Minibinder variants against a DUF1330 domain-containing protein

The target is a DUF1330 domain-containing protein from Sphingomonadales.

Target sequence: MAHDQQRAEVDRNYDAFTRSLGGILAAHRDQFALMRSGGIVAYFDKPGDAYREGVSRYPDMIFSIQEVTDEPIDLGFWSHVAHD

Starting binder sequence: SNNQLIRFPMKVDPKEFPPSAVAKAVLEKVKRFLNRFDDLEDKIGFARSLLEVVKEIKEEIRKLYEEFGNEEAAKQVDKAFEETIKYLEEIIAQ

Backbone model:
């Protein structure tokens, strides 16, 4: 039950994040987005600051953090073969 | 309970990359994130989430090699991810 809610939050946030990415990348590349309920709450330069704010605002731990990047984990060859 | 606070986008071609290369890339990403934490308690909390993400990646990668038909690579996945998991476990144990 709680585990399912947390996973659903991450999935909902990730879906919303990917739709927003094109619009935020120029301003926020390499920052970290704190996400709650399908929305971006704030941007941080450090992932630790995003995490601290998430824990402070949401004691239930129902939030996620997304790195603002359009690059997957870099194995080189993937970036040439990646679709989408 | 352990929450997955972050999603790693990954695309792996099992013809091109052995399990050790995948695990090394994950380890470098994990290190890059955790080295930017200033507070030890926050670092430990986030590392618990990363450990769950890494365990899921490991099982997804094993399935990918099995589906590709590379049983030798699939057998190597646990060993390949040992260093990454140990790194996280050691941070959590601080």
């Amino acid at each position: 039950m709680a585990h399912d809610q947390q996973r659903a939050e991450v999935d909902r946030n990730y879906d919303a994040f990917t739709r927003s990415l094109g619009g935020i990348l120029a301003a926020h590349r390499d920052q970290f987005a704190l996400m709650r309920s399908g929305g971006i709450v704030a941007y941080f330069d450090k992932p630790g600051d995003a995490y601290r704010e998430g824990v402070s605002r949401y004691p239930d731990m129902i939030f996620s953090i997304q790195e603002v990047t359009d690059e997957p984990i870099d194995l080189g060859f993937w970036s040439h073969v990646a679709h989408d | 309970s352990n929450n997955q606070l972050i999603r790693f986008p990954m695309k792996v071609d099992p013809k091109e990359f052995p399990p050790s290369a995948v695990a090394k890339a994950v380890l470098e990403k994990v290190k890059r994130f955790l080295n930017r934490f200033d507070d030890l308690e926050d670092k430990i909390g986030f590392a618990r989430s990363l450990l769950e993400v890494v365990k899921e990646i490991k099982e997804e990668i094993r399935k990918l090699y099995e589906e590709f038909g590379n049983e030798e690579a699939a057998k190597q996945v646990d060993k390949a991810f040992e260093e990454t998991i140990k790194y996280l476990e050691e941070i959590i144990a601080q």

Every structure here, and every gain, loss or lack of change, is computed rather than measured.

Round 1. The mutations N2G, M10V and F46W together weaken the modelled interaction. In the starting binder, Asn2 grazes target His3 and Gln6, strand residue Met10 rests on target Ile73, and Phe46 in the second helix lies against target Tyr51. The variant cannot be placed reliably on the target, so its contacts are unknown and no single mutation can be blamed. The starting design remains the parent sequence.

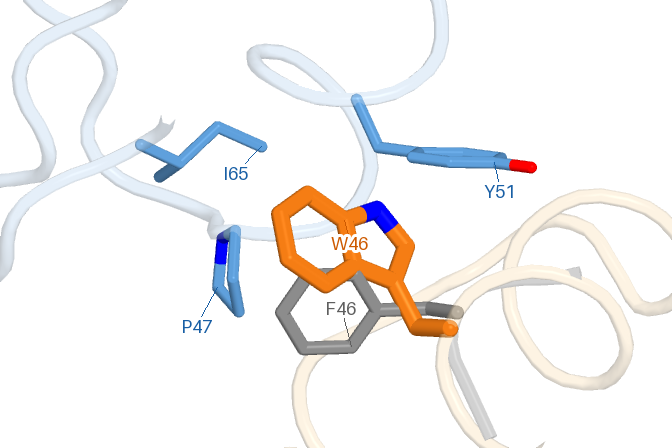
F46W overlaid on the parent's pose, with the old side chain in gray, the new one in orange, and target Pro47, Tyr51 and Ile65 in blue. Dashes in these pictures mark polar contacts in a single prediction; a bond that most other predictions lack is treated as absent in the text.

Round 2. Combining M10F, F46V and E56Q is expected to hurt. These mutations put a ring beside target Ile73, shrink the side chain facing target Tyr51, and remove the charge that pairs binder Glu56 with target Arg7. Any of them could contribute, and there is no dependable model of the complex to distinguish them. None is kept.

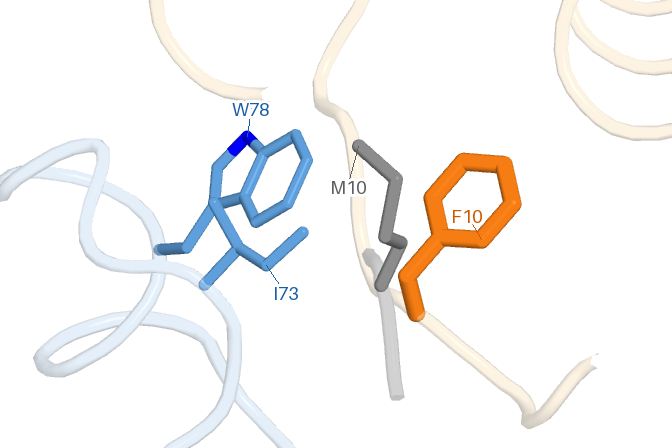
M10F superimposed on the parent's pose, beside target Ile73 and Trp78.

Round 3. With M10V alone, the modelled interaction gets stronger. Binder Val10 sits against target Ile73, as methionine does. Elsewhere, binder Asp13 gains a backbone hydrogen bond with target Leu75, while binder Phe46 loses its contact with target Tyr51. Valine's branched side chain favors strand geometry, which may help this segment pair with the target's strand. M10V enters the parent sequence, and its result here suggests that the loss in round 1 involves N2G, F46W or both.

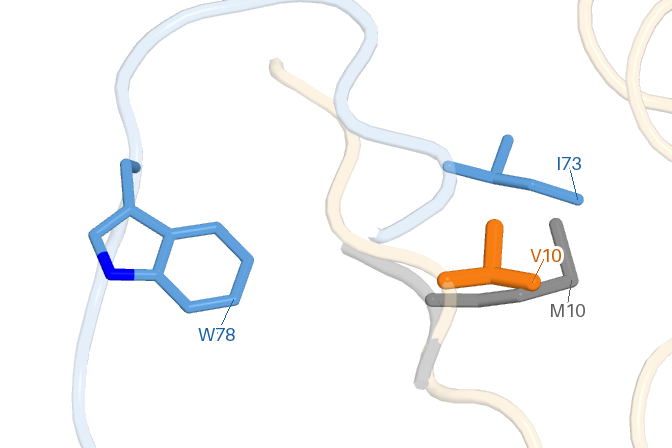
M10V with target Ile73 and Trp78.

Round 4. L5Y, F37P and D38N, made together, are expected to hurt. All three lie in binder loops. Leu5 nestles against target Tyr51 and Phe63 and shares a backbone hydrogen bond with target Ile65. Binder Phe37 covers target Pro47 and Gly48, and binder Asp38 forms a salt bridge with target Lys46. Disturbed packing and a lost charge pair are both plausible causes, but the variant's placement is uncertain. The set is dropped.

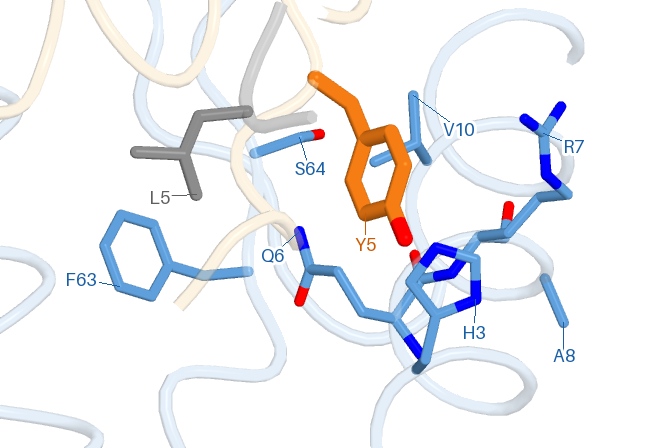
L5Y laid over the parent's pose, among target His3, Gln6, Arg7, Ala8, Val10, Phe63 and Ser64.

Round 5. R7K leaves the modelled interaction about the same. In this binder loop, lysine keeps arginine's salt bridge to target Asp11, its packing against target Tyr14 and its backbone hydrogen bond to target Gln66. A close approach to the like charge of the target's own Arg7 disappears, and binder Phe46 again meets target Tyr51, with no clear net benefit. The parent sequence keeps arginine.

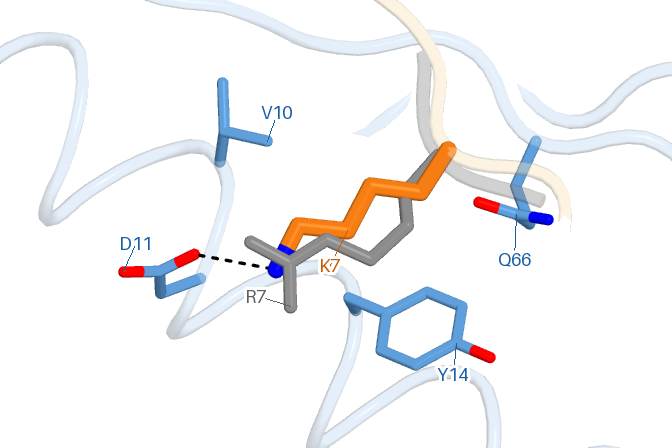
R7K near target Val10, Asp11, Tyr14 and Gln66.

Round 6. The modelled interaction gets weaker with V22L. Val22, in the binder's first helix, packs against target Leu75, whereas the leucine variant has no trustworthy bound arrangement. Both side chains are hydrophobic, so the likelier problem is fit, with leucine perhaps too long for the space. Valine stays.

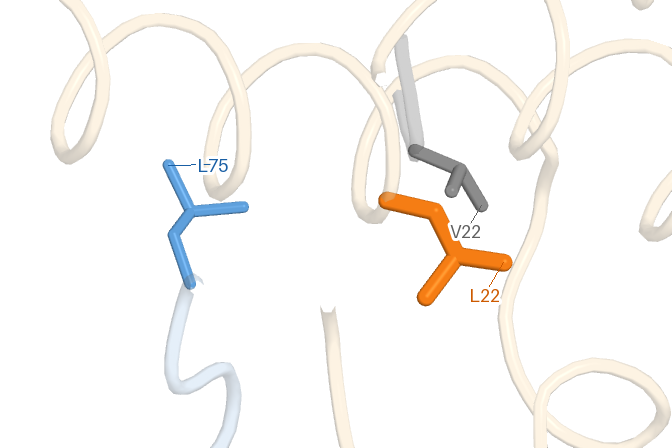
V22L next to target Leu75.

Round 7. V10R is expected to hurt. It replaces the binder valine that lies against target Ile73 with a long, charged side chain, and the complex is no longer predicted with confidence. A charge is probably a poor partner for this nonpolar surface, which accepts both methionine and valine. The parent sequence is unchanged.

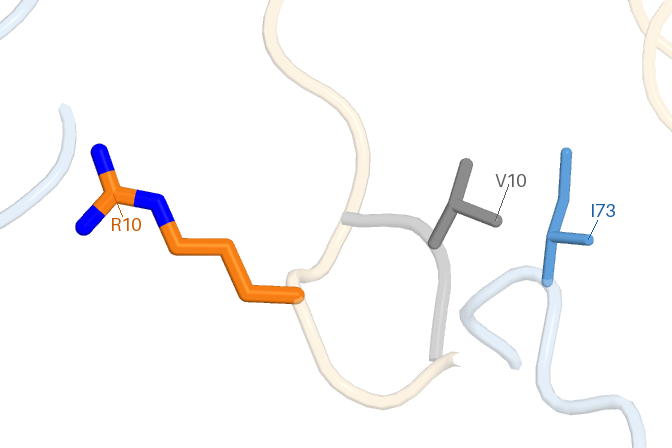
V10R placed on the parent's pose, alongside target Ile73.

Round 8. F8M makes the modelled interaction weaker. Binder Phe8, a loop residue just before the strand, is another partner of target Ile73. No reliable pose shows what methionine does there, though its flexible chain may offer a less well-defined packing surface than the ring. The mutation is set aside.

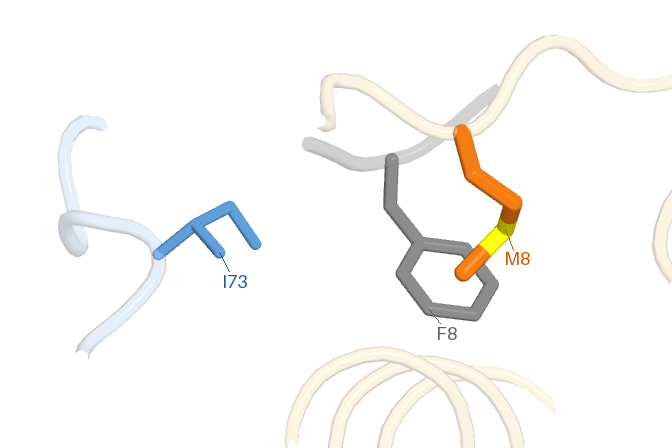
F8M beside target Ile73.

Round 9. Under I6W, the modelled interaction weakens. Binder loop residue Ile6 only brushes target Ile65, and the tryptophan variant cannot be positioned with any certainty. Such a light contact does not explain the loss, although the bulky ring might crowd the neighboring backbone pairing. Isoleucine is retained.

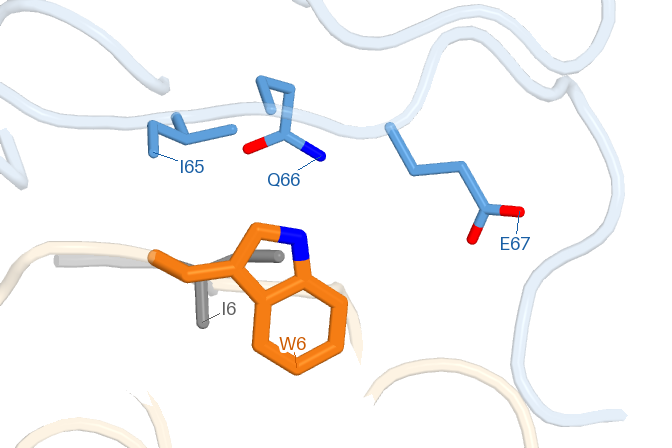
I6W with target Ile65, Gln66 and Glu67.

Round 10. R36G is expected to help a great deal. At the end of the binder's first helix, Arg36 hydrogen-bonds to the backbone of target Asp45 and leans on target Pro47. Glycine trades these for a backbone-to-backbone hydrogen bond with target Gly48. Binder Phe37 and Phe46 both gain packing against target Tyr51, while binder Gln4 loses a backbone hydrogen bond to target Gln6. Removing the side chain probably lets the helix end settle closer to the target, seating the two rings. R36G joins the parent sequence.

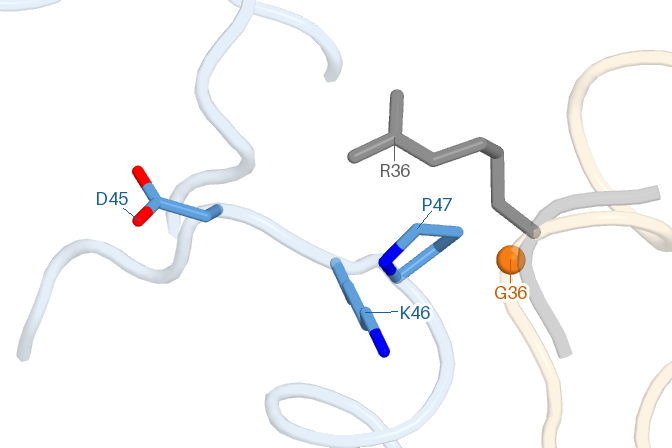
R36G beside target Asp45, Lys46 and Pro47.

Round 11. With F37M, the modelled interaction becomes much weaker. Methionine still reaches target Gly48 and Tyr51 but gives up the ring's contact with target Pro47. The hydrogen bond from binder Gly36 to target Gly48 also goes, as does the packing of binder Asn3 on target Gln6 and of binder Val12 on target Leu75. The broad, rigid ring seems to hold this loop in place, and Phe37 is kept.

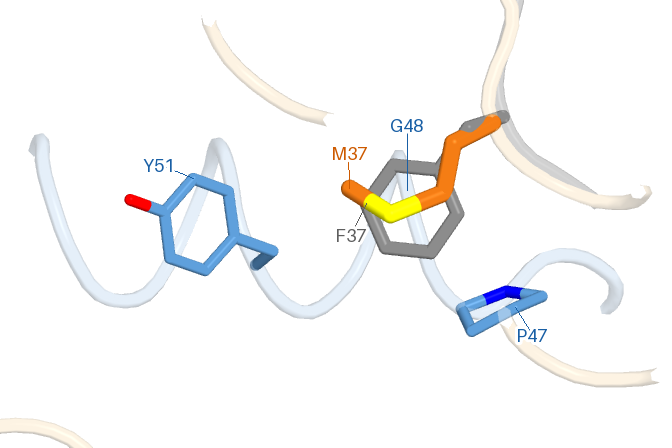
F37M with target Pro47, Gly48 and Tyr51.

Round 12. F46L is expected to hurt badly. Binder Phe46 rests against target Tyr51, which the shorter leucine scarcely reaches, and the bond between binder Gly36 and target Gly48 is again lost. New contacts from binder Pro9 to target Tyr14 and from binder Arg32 to target Glu67 do not compensate. Aromatic packing here may support the close fit around the end of the first helix, so Phe46 stays.

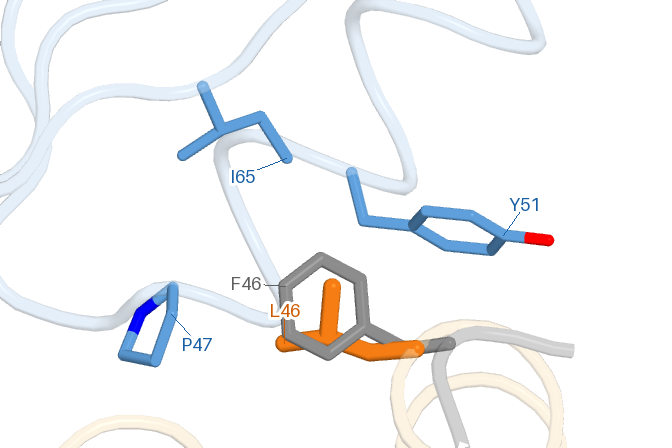
F46L near target Pro47, Tyr51 and Ile65.

Round 13. The expected effect of F33I is roughly neutral. Phe33, in the binder's first helix, lies against target Phe32 and Glu67, whereas isoleucine touches target Pro47 instead. Binder Lys11 also loses its contact with target Asp74. One patch of packing apparently substitutes for another, which suggests that a ring is not essential at this position. The parent sequence stays as it is.

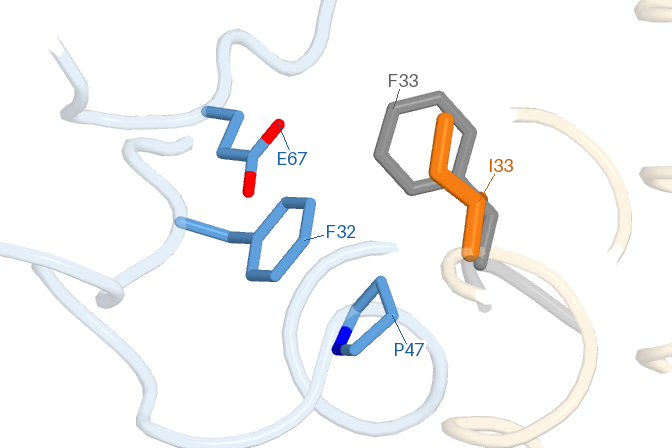
F33I among target Phe32, Pro47 and Glu67.

Round 14. F33Y strengthens the modelled interaction. Tyrosine preserves the ring's packing against target Phe32 and Glu67 and adds a hydrogen bond to that glutamate. Binder Ile6 also gains contact with target Ile65, and binder Arg7 with target Val10. The hydroxyl is the likely source of the gain, since neither phenylalanine nor isoleucine has a side-chain donor for the carboxylate. F33Y is carried forward.

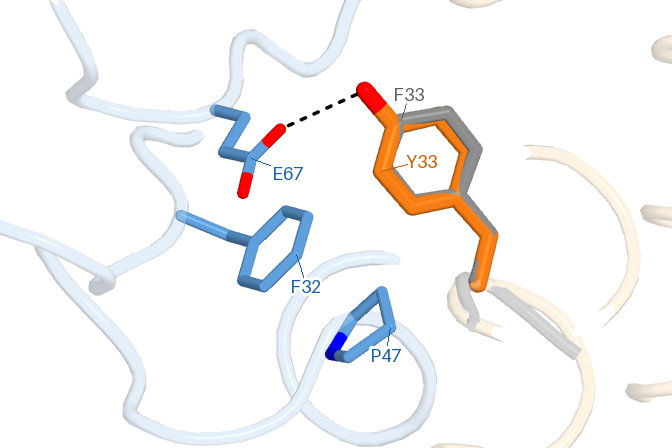
F33Y among target Phe32, Pro47 and Glu67.

Round 15. Together, N3G, F8L and R32Y are expected to help. Binder Asn3 skims target Gln6 and Met61, while glycine skims only the glutamine. Binder Leu8 takes over phenylalanine's packing against target Ile73. In the binder's first helix, Tyr32 exchanges arginine's salt bridge with target Glu67 for glancing contacts with target Asp30, Phe32 and Glu67. These contacts do not account for the gain, and no one mutation can be credited. All three pass into the parent sequence.

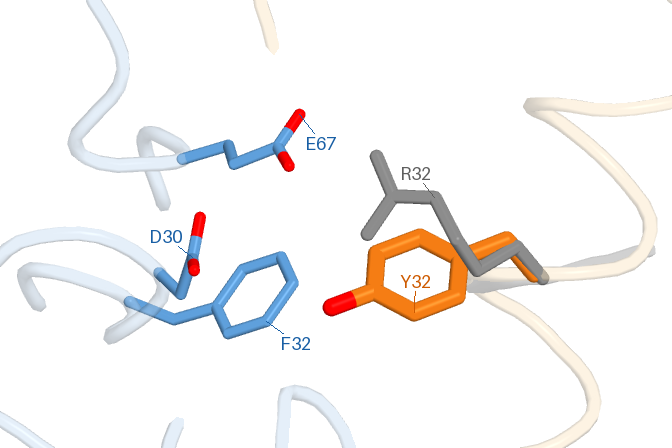
R32Y with target Asp30, Phe32 and Glu67.

Round 16. R7K, made in this updated parent sequence, leaves the modelled interaction essentially unchanged. Lysine holds the same links to target Asp11, Tyr14 and Gln66, and adds packing against target Val10 and Asp11. As in round 5, either long, positively charged side chain appears to serve. The binder keeps Arg7.

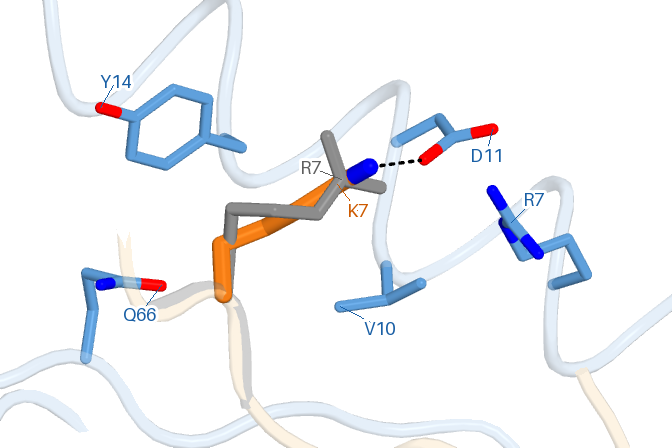
R7K in the binder, with the target's Arg7, Val10, Asp11, Tyr14 and Gln66.

The best design overall is the one from round 15, which carries N3G, F8L, M10V, R32Y, F33Y and R36G. Its interface is predicted with confidence, and its modelled interaction is much stronger than that of the starting binder.

Final binder sequence: SNGQLIRLPVKVDPKEFPPSAVAKAVLEKVKYYLNGFDDLEDKIGFARSLLEVVKEIKEEIRKLYEEFGNEEAAKQVDKAFEETIKYLEEIIAQ

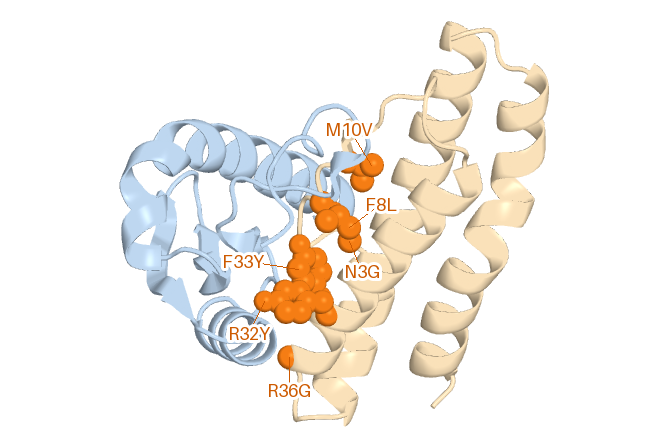
The whole final complex, with the target in pale blue, the binder in pale orange and the side chains that differ from the start as orange spheres.

Around target Pro47, Gly48 and Tyr51, the predictions favor a close backbone approach supported by aromatic rings. That means glycine at binder position 36 and phenylalanine at 37 and 46, the three sites where single mutations have the largest computed effects. Nearby, tyrosine is preferred at binder position 33, where it both packs against target Phe32 and hydrogen-bonds to target Glu67.

Along target Ile73 to Leu75, the favored binder pairs its backbone through Pro9, Lys11 and Asp13 and supplies a nonpolar surface. Compact valines suit binder positions 10 and 22, and leucine or phenylalanine fits at 8. Binder Leu5 and Ile6 make a second hydrophobic attachment around target Phe63 and Ile65.

Complementary charges complete the modelled interface. Arginine or lysine at binder position 7 meets target Asp11, and binder Lys29 meets target Glu67. Binder Asp38 pairs with target Lys46, Asp39 and Asp42 with target Arg52, and Glu56 with target Arg7, though no round isolates the value of these salt bridges.

The predictions disfavor methionine at binder positions 8 and 37, leucine at 22 and 46, tryptophan at 6 and arginine at 10. Most of these replace one hydrophobic residue with another, so this target appears to select for side-chain size and shape as well as for nonpolar character.